A phenylalanine on one of the target's strands is the landmark of this site, which also takes in loops rich in arginine and lysine. The target is an RNA 2',3'-cyclic phosphodiesterase from a Tissierellia bacterium, and the binder is a 64-residue minibinder. Every structure and binding outcome here is a computer prediction, with nothing measured.

Target sequence: MRAFIAFDFPEQLKNQLYQIQNLLKNISYGGSWVSKDNFHITLKFLGEIEEGYVEGIGRVLKTISLSNVPINIKVNNIGYFNRKNNEYGIVWLGLEGDMDRLNAIYDFIEDNMNQMGFPKERRKFSPHITLVRRMRTNMDFNKVRNIIVPYLGNQYKLDNIALMKSEVIMNKRVYTPIVSSKLIDHNNNRR

Starting binder: MDFDVSDIDTAVFNDLIDESGYDFPSNFHLEDFLDYVEENGSGKSLKEAFKDFIKEFFLDDEDF

Computed backbone of the complex, before any changes:
């Protein structure tokens, strides 16, 4: 199965991201829009894996959840990867907040997956949230930013780390959690 | 396509990036390449598919 490790989002966060995405849809005449249910932050793409790996990966995710409280992030920017003609290749939301803790979780995943035989990523980790691929619009990106920036700056908690299965079902990319672990803040609830 | 998508892992992708001579932005993921290949990779070698992916997603109009 094709699989990746990600922070998955609660429904409230997905709804807020979907509202931002709808602003982009209103100024667009085409694109491959990420489904609301598929909003996530990718930590590691594993490629094709045998089901025999699932239990071992699940133990790594459990260790992360027991060692960490929820990660605070803030959506602070919108950007794109590439522009050709009237098409933006990837449009994404940038992040700030507890980036040192997020990077530590990323490094822990890289090390543990490498011990299981998965190659390490050589590029620097860049956490982001993809909204759309191949977004077609007549609007230059400065105008896109002016529409979106007033809706940014909300703070969120990352509290669900999962192994996700990636499938094409009826020409749609569908992400299904195979195993997940929840990060819980035991100390702040008493203060 | 002339290759198996399941054989493309992070090490293969890193080697393709290194051979390209481009400094890739950190927002550029292996899954984006795999999705491209599944849609557009028919009849291509791995290196041909990667070069076409770069042209479509990496190079701005200013580069042409």
């Amino acid at each position: 199965m094709r699989a990746f490790i990600a922070f998955d989002f609660p429904e409230q966060l997905k709804n807020q991201l979907y509202q931002i995405q709808n602003l982009l849809k209103n100024i667009s005449y085409g694109g491959s829009w990420v489904s609301k249910d598929n909003f996530h932050i990718t930590l590691k793409f594993l490629g094709e894996i045998e089901e025999g790996y699932v239990e071992g990966i699940g133990r790594v995710l459990k260790t992360i959840s027991l060692s960490n409280v929820p990660i605070n992030i803030k959506v602070n920017n919108i950007g794109y990867f590439n522009r050709k003609n009237n098409e933006y290749g990837i449009v994404w939301l940038g992040l700030e907040g507890d980036m040192d803790r997020l990077n530590a979780i990323y490094d822990f995943i890289e090390d543990n997956m490498n011990q299981m035989g998965f190659p390490k990523e050589r590029r620097k980790f860049s956490p982001h949230i993809t909204l759309v691929r191949r977004m077609r619009t007549n609007m230059d990106f400065n105008k896109v930013r002016n529409i979106i920036v007033p809706y940014l700056g909300n703070q969120y908690k990352l509290d669900n780390i999962a192994l996700m299965k990636s499938e094409v079902i009826m020409n749609k990319r569908v992400y299904t959690p195979i195993v997940s672990s929840k990060l819980i803040d035991h100390n702040n609830n008493r203060r | 396509m002339d290759f198996d998508v399941s054989d493309i892992d992070t090490a293969v992708f890193n080697d393709l990036i290194d051979e390209s001579g481009y400094d890739f932005p950190s927002n550029f993921h292996l899954e984006d390449f795999l999705d491209y290949v599944e849609e557009n990779g028919s009849g291509k070698s791995l290196k041909e598919a990667f070069k076409d992916f770069i042209k479509e997603f990496f190079l701005d109009d200013e580069d042409f």

Each trial edits the working design, the best binder so far, and is compared with it. The model cannot place the starting binder on the target with confidence.

## Trial 1: Position 59

What happens on changing leucine 59 to arginine? This binder loop residue has no reliable contacts to begin with.

Prediction: The edit is predicted to be neutral and is dropped. The binder's placement stays uncertain.

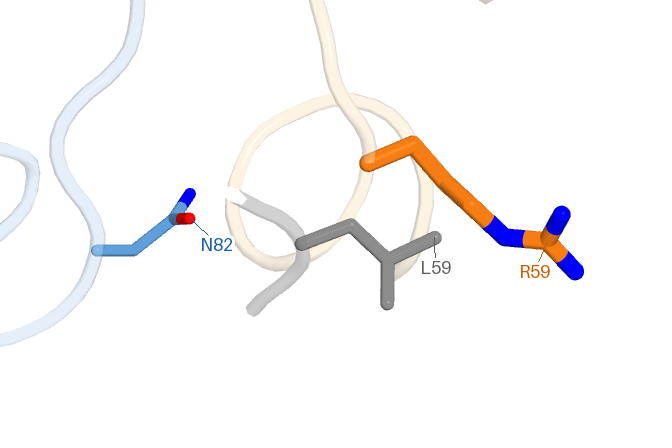
Leucine 59 to arginine near the target's Asn82, with the old side chain gray, the new one orange and target residues blue. These views use one predicted model apiece and draw its polar contacts as dashes; only those that persist from model to model count as bonds in the text.

## Trial 2: Position 61

Does changing aspartate 61 to glutamine matter? It lies in the same loop, with no established partner.

Prediction: The binder is about as likely to bind, by the model, so Asp61 stays. Removing this charge yields no settled pose.

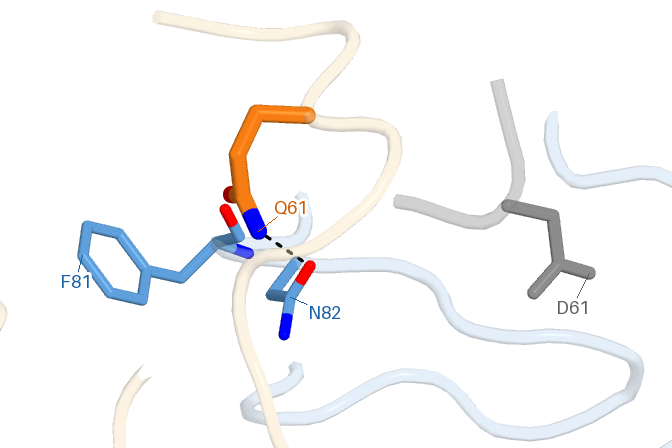
Aspartate 61 to glutamine near the target's Phe81 and Asn82, with the old binder laid onto the new pose.

## Trial 3: Positions 55 and 57

What about lysine 55 to arginine with phenylalanine 57 to tyrosine? Both sit in the binder's third helix, without dependable contacts.

Prediction: This conservative pair is computed to be neutral and is set aside. With the pose still unresolved, it says little about either position.

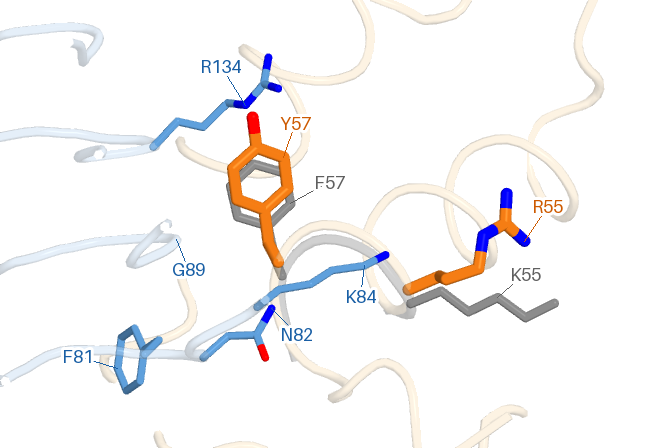
Lysine 55 to arginine and phenylalanine 57 to tyrosine, with the target's Phe81, Asn82, Lys84 and Arg134.

## Trial 4: Positions 28 and 64

What follows from phenylalanine 28 to glutamine, in the second helix, and phenylalanine 64 to glutamate, at the binder's end? Neither aromatic ring has a known partner.

Prediction: The pair is computed to be favorable and enters the working design. The binder now has a defined pose, with Gln28 against the target's Thr42 and Glu64 in a salt bridge with its Lys84. Polar groups may suit this charged surface better than the rings, though neither edit can be credited alone.

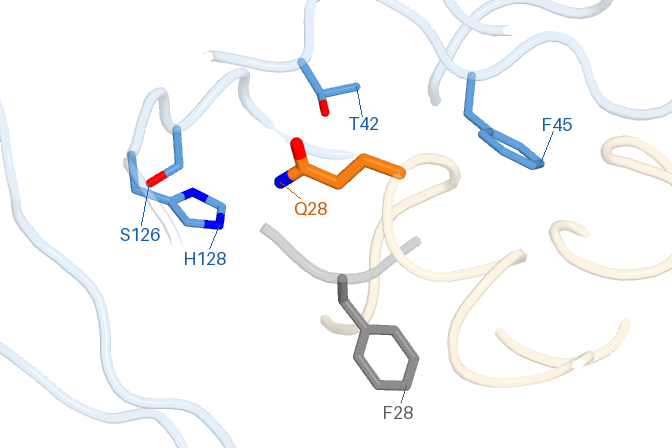
Phenylalanine 28 to glutamine by the target's Thr42, Phe45, Ser126 and His128, with the old binder laid onto the new pose.

## Trial 5: Position 31

How does the design respond to changing glutamate 31 to asparagine? From the second helix, Glu31 lies against the target's Phe45, forms salt bridges with Arg2 and Arg173, and hydrogen-bonds to Ser166 and Tyr175.

Prediction: The edit is predicted to weaken binding and is discarded. The pose becomes uncertain again. Asparagine is shorter and uncharged, so it probably cannot hold this network together.

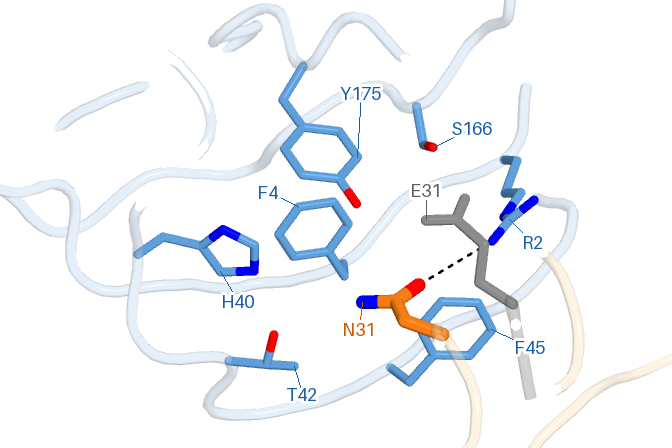
Glutamate 31 to asparagine among the target's Arg2, Phe45, Ser166 and Tyr175.

## Trial 6: Position 15

What is the effect of aspartate 15 to asparagine? In the first helix, Asp15 forms a salt bridge with the target's Arg122.

Prediction: The change is predicted to be neutral, and Asp15 remains. Asn15 only grazes that arginine. The bridge seems dispensable, perhaps because the binder's Asp18 also pairs with it.

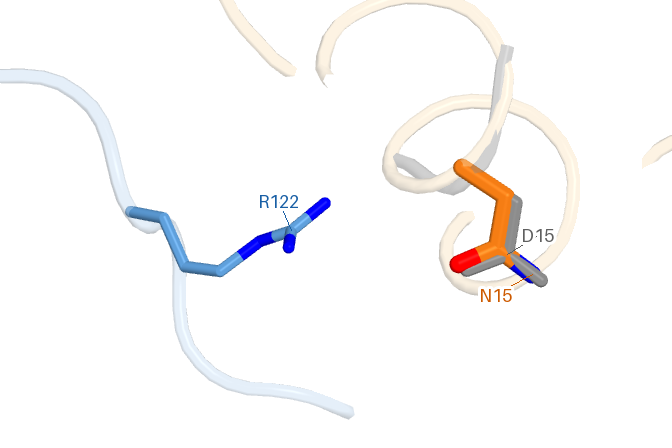
Aspartate 15 to asparagine beside the target's Arg122.

## Trial 7: Positions 35 and 56

What comes of aspartate 35 to threonine with glutamate 56 to glutamine? Asp35, in the second helix, pairs with the target's Arg173. Glu56, in the third, pairs with the target's Arg134 but lies near its negative Glu87.

Prediction: Computed binding is essentially unchanged, and neither edit is kept. Thr35 brushes the target's Arg133, and Gln56 makes a backbone hydrogen bond with its Asn82. Relieved repulsion and new packing elsewhere may offset the lost salt bridges.

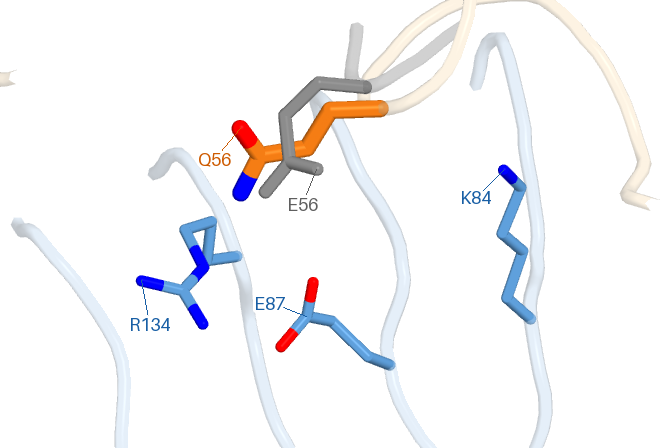
Glutamate 56 to glutamine near the target's Lys84, Glu87 and Arg134.

## Trial 8: Position 10

What does changing threonine 10 to leucine do? Thr10, in the first helix, rests against the target's Phe45.

Prediction: The binder is more likely to bind, by the model, and Leu10 is carried forward. It nestles against the target's Leu46 and Pro119. A larger, fully nonpolar side chain probably covers this hydrophobic patch better.

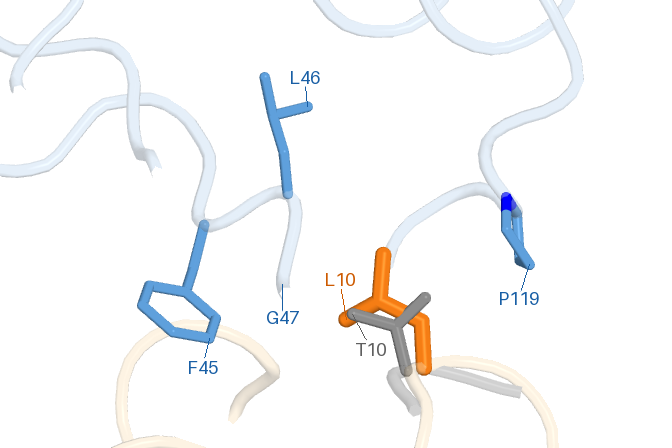
Threonine 10 to leucine by the target's Phe45, Leu46, Gly47 and Pro119.

## Trial 9: Positions 31 and 56

How do glutamate 31 to aspartate and glutamate 56 to arginine fare? Glu31 links the target's Arg2, Phe45, Ser166, Arg173 and Tyr175, while Glu56 sits by its Arg134 and Glu87.

Prediction: Together they are computed to be unfavorable, so both glutamates stay. Asp31 keeps the target's Arg2, Phe45 and Tyr175 but loses Arg173 and Ser166. Arg56 brings positive charge up against the target's Arg134. Shorter reach, repulsion or both could be responsible.

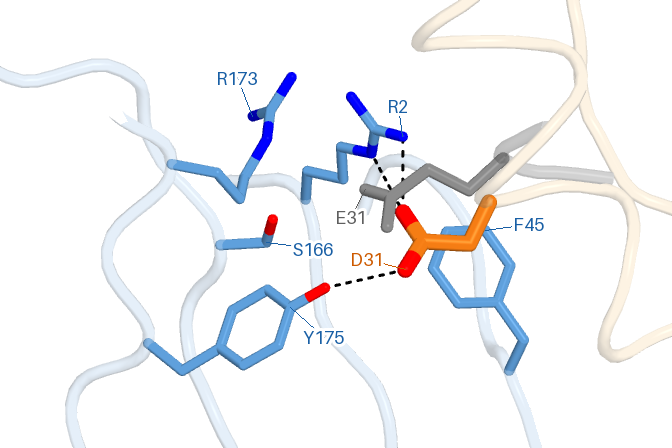
Glutamate 31 to aspartate among the target's Arg2, Phe45, Ser166, Arg173 and Tyr175.

## Trial 10: Position 62

Does glutamate 62 to aspartate make a difference? This residue in the binder's tail has no lasting contact with the target.

Prediction: The swap is predicted to be neutral and is not adopted. Asp62 also finds no steady partner, which likely explains the indifference.

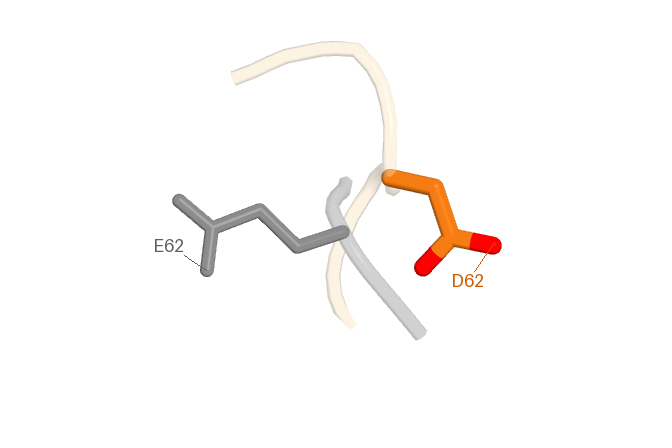
Glutamate 62 to aspartate, with no target residue close enough to draw.

## Trial 11: Positions 6 and 59

What results from serine 6 to alanine with leucine 59 to arginine? Both are in loops: Ser6 has no regular partner, and Leu59 makes a backbone hydrogen bond with the target's Asn82.

Prediction: The pair is predicted to be deleterious and is left behind. Ala6 meets the target's Glu48, and Arg59 keeps the backbone bond, so the local contacts do not explain the result. A shift of the first helix may: the binder's Leu10 leaves the target's Leu46, and other contacts along that helix rearrange.

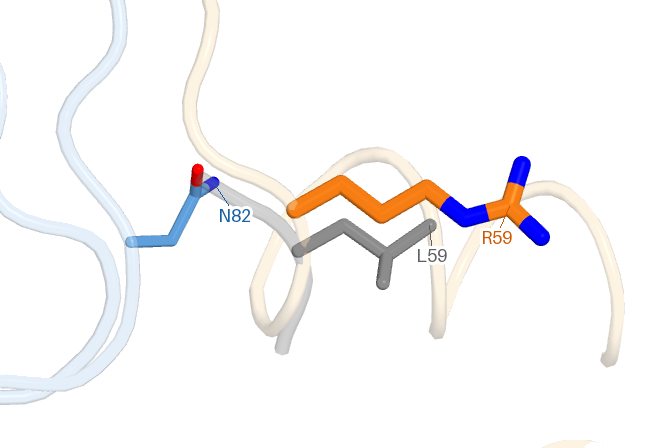
Leucine 59 to arginine beside the target's Asn82.

## Trial 12: Positions 18 and 31

What happens with aspartate 18 to tyrosine and glutamate 31 to phenylalanine? Asp18, in the first helix, forms salt bridges with the target's Arg122 and Arg123, as Glu31 does with its Arg2 and Arg173.

Prediction: These edits are predicted to weaken binding greatly and are rejected. The model can no longer place the binder reliably. Aromatic rings cannot balance the arginines' charge, a likely cause, though the share due to position 18 is unknown.

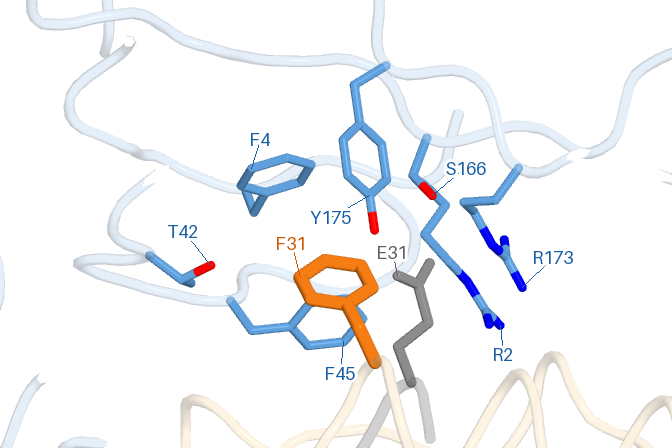
Glutamate 31 to phenylalanine among the target's Arg2, Phe45, Arg173 and Tyr175.

## Trial 13: Positions 56 and 60

What about glutamate 56 to glutamine with aspartate 60 to tryptophan? Glu56 pairs with the target's Arg134 near Glu87, while Asp60, in the tail, skims the target's Tyr80, Asn82 and Arg83.

Prediction: By the model, binding is about as likely as before, and the working design stands. Gln56 again makes a backbone hydrogen bond with the target's Asn82, and Trp60 leans on its Arg83. Extra bulk on a probably mobile tail seems to add little.

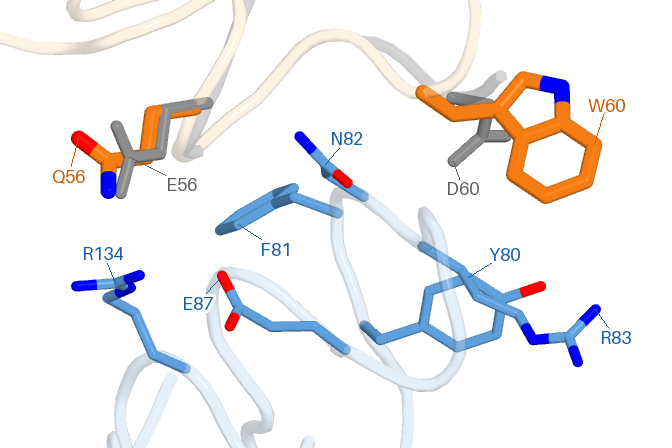
Glutamate 56 to glutamine and aspartate 60 to tryptophan, with the target's Asn82, Arg83, Glu87 and Arg134.

## Trial 14: Position 57

What follows from changing phenylalanine 57 to asparagine? In the third helix, Phe57 presses against the target's Gly89, Ile90 and Arg134.

Prediction: The edit is computed to be unfavorable, and Phe57 is retained. No trustworthy pose remains. A small polar amide presumably cannot replace a ring lying across isoleucine and the arginine's side chain.

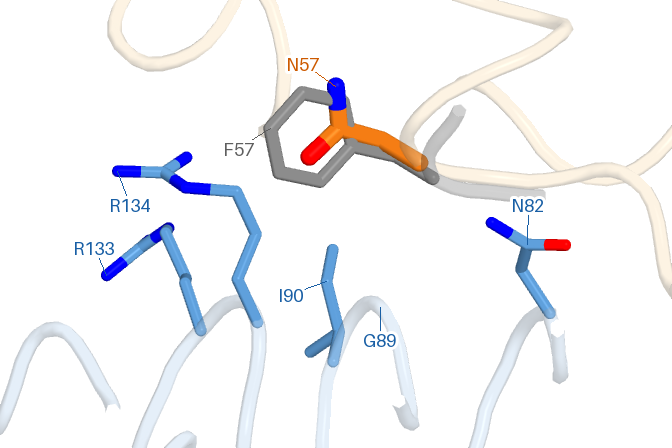
Phenylalanine 57 to asparagine by the target's Gly89, Ile90 and Arg134.

## Trial 15: Position 60

How does aspartate 60 to serine fare? Asp60 makes only glancing contact with the target's Tyr80, Asn82 and Arg83.

Prediction: Serine is predicted to be neutral and is not kept. It stays lightly in touch with the target's Asn82 and Arg83. Together with the tryptophan variant, this suggests a tolerant position.

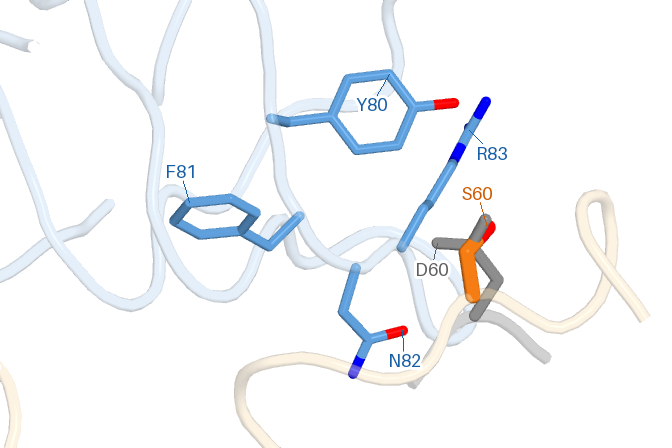
Aspartate 60 to serine near the target's Tyr80, Phe81, Asn82 and Arg83.

## Trial 16: Position 14

What is the effect of asparagine 14 to tyrosine? From the first helix, Asn14 hydrogen-bonds to the backbone of the target's Lys120 and touches its Arg122.

Prediction: The edit is predicted to strengthen binding greatly and joins the working design. Tyr14 lies along the target's Pro119, Lys120 and Glu121. The binder's Asn27 also settles against the target's Lys44 and Phe45, hydrogen-bonding to the latter's backbone. The broad ring probably covers the loop better and helps seat the neighboring helix.

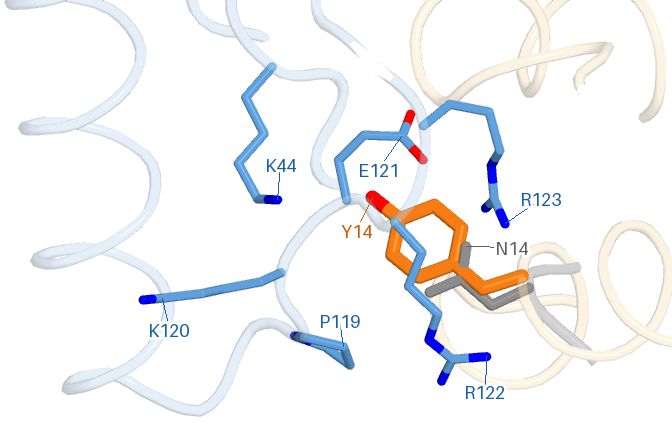
Asparagine 14 to tyrosine beside the target's Lys44 and its loop from Pro119 to Arg123.

## Trial 17: Positions 14 and 62

What comes of tyrosine 14 to alanine with glutamate 62 to aspartate? Tyr14 covers the target's Pro119, Lys120 and Glu121, while Glu62 has no steady partner.

Prediction: The binder is far less likely to bind, by the model, so neither edit survives. Ala14 makes just a backbone hydrogen bond with the target's Arg122, and the binder's Asn27 loses its hold on the target's Lys44 and the Phe45 backbone. Asp62 remains free and was neutral alone in trial 10, so the missing ring is the likely cause.

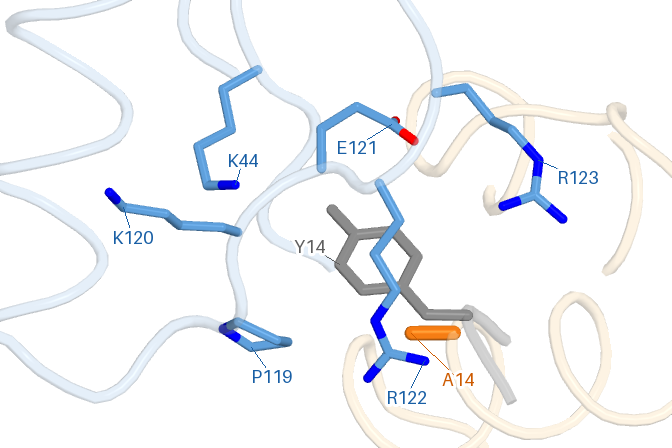
Tyrosine 14 to alanine beside the target's Lys44 and its loop from Pro119 to Arg123.

## The final design

The best design comes from trial 16 and carries Leu10, Tyr14, Gln28 and Glu64. It has a confidently modelled interface and is predicted to be far more likely to bind than the start.

Final binder: MDFDVSDIDLAVFYDLIDESGYDFPSNQHLEDFLDYVEENGSGKSLKEAFKDFIKEFFLDDEDE

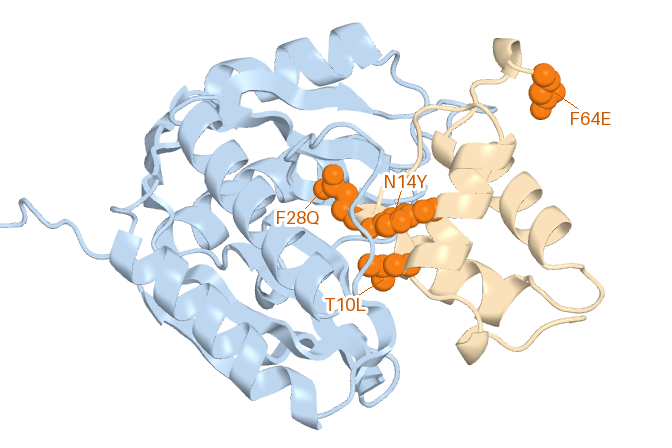
The whole final complex, with the target pale blue, the binder pale orange and side chains that differ from the start as orange spheres.

## What this target wants

The predictions favor nonpolar packing combined with well-placed acids. On the binder's first helix, they favor leucine at 10, against the target's Leu46, Phe118 and Pro119, and tyrosine at 14, along its Pro119 to Glu121. On the third, they favor a ring at 57, against the target's Gly89, Ile90 and Arg134.

On the second helix, they favor glutamate at 31, with the charge and length to reach the target's Arg2 and Arg173. Gln28 hydrogen-bonds to the target's His128 and Ser126 backbone, and Asp18 on the first helix pairs with its Arg122 and Arg123, though neither position is tested alone. Binder positions 15, 60 and 62 appear tolerant.

The predictions argue against small side chains at 14 or 57 and against removing the charge at 31. Less certainly, since these edits come paired, they disfavor shortening the acid at 31 or putting arginine at 56, beside the target's Arg134.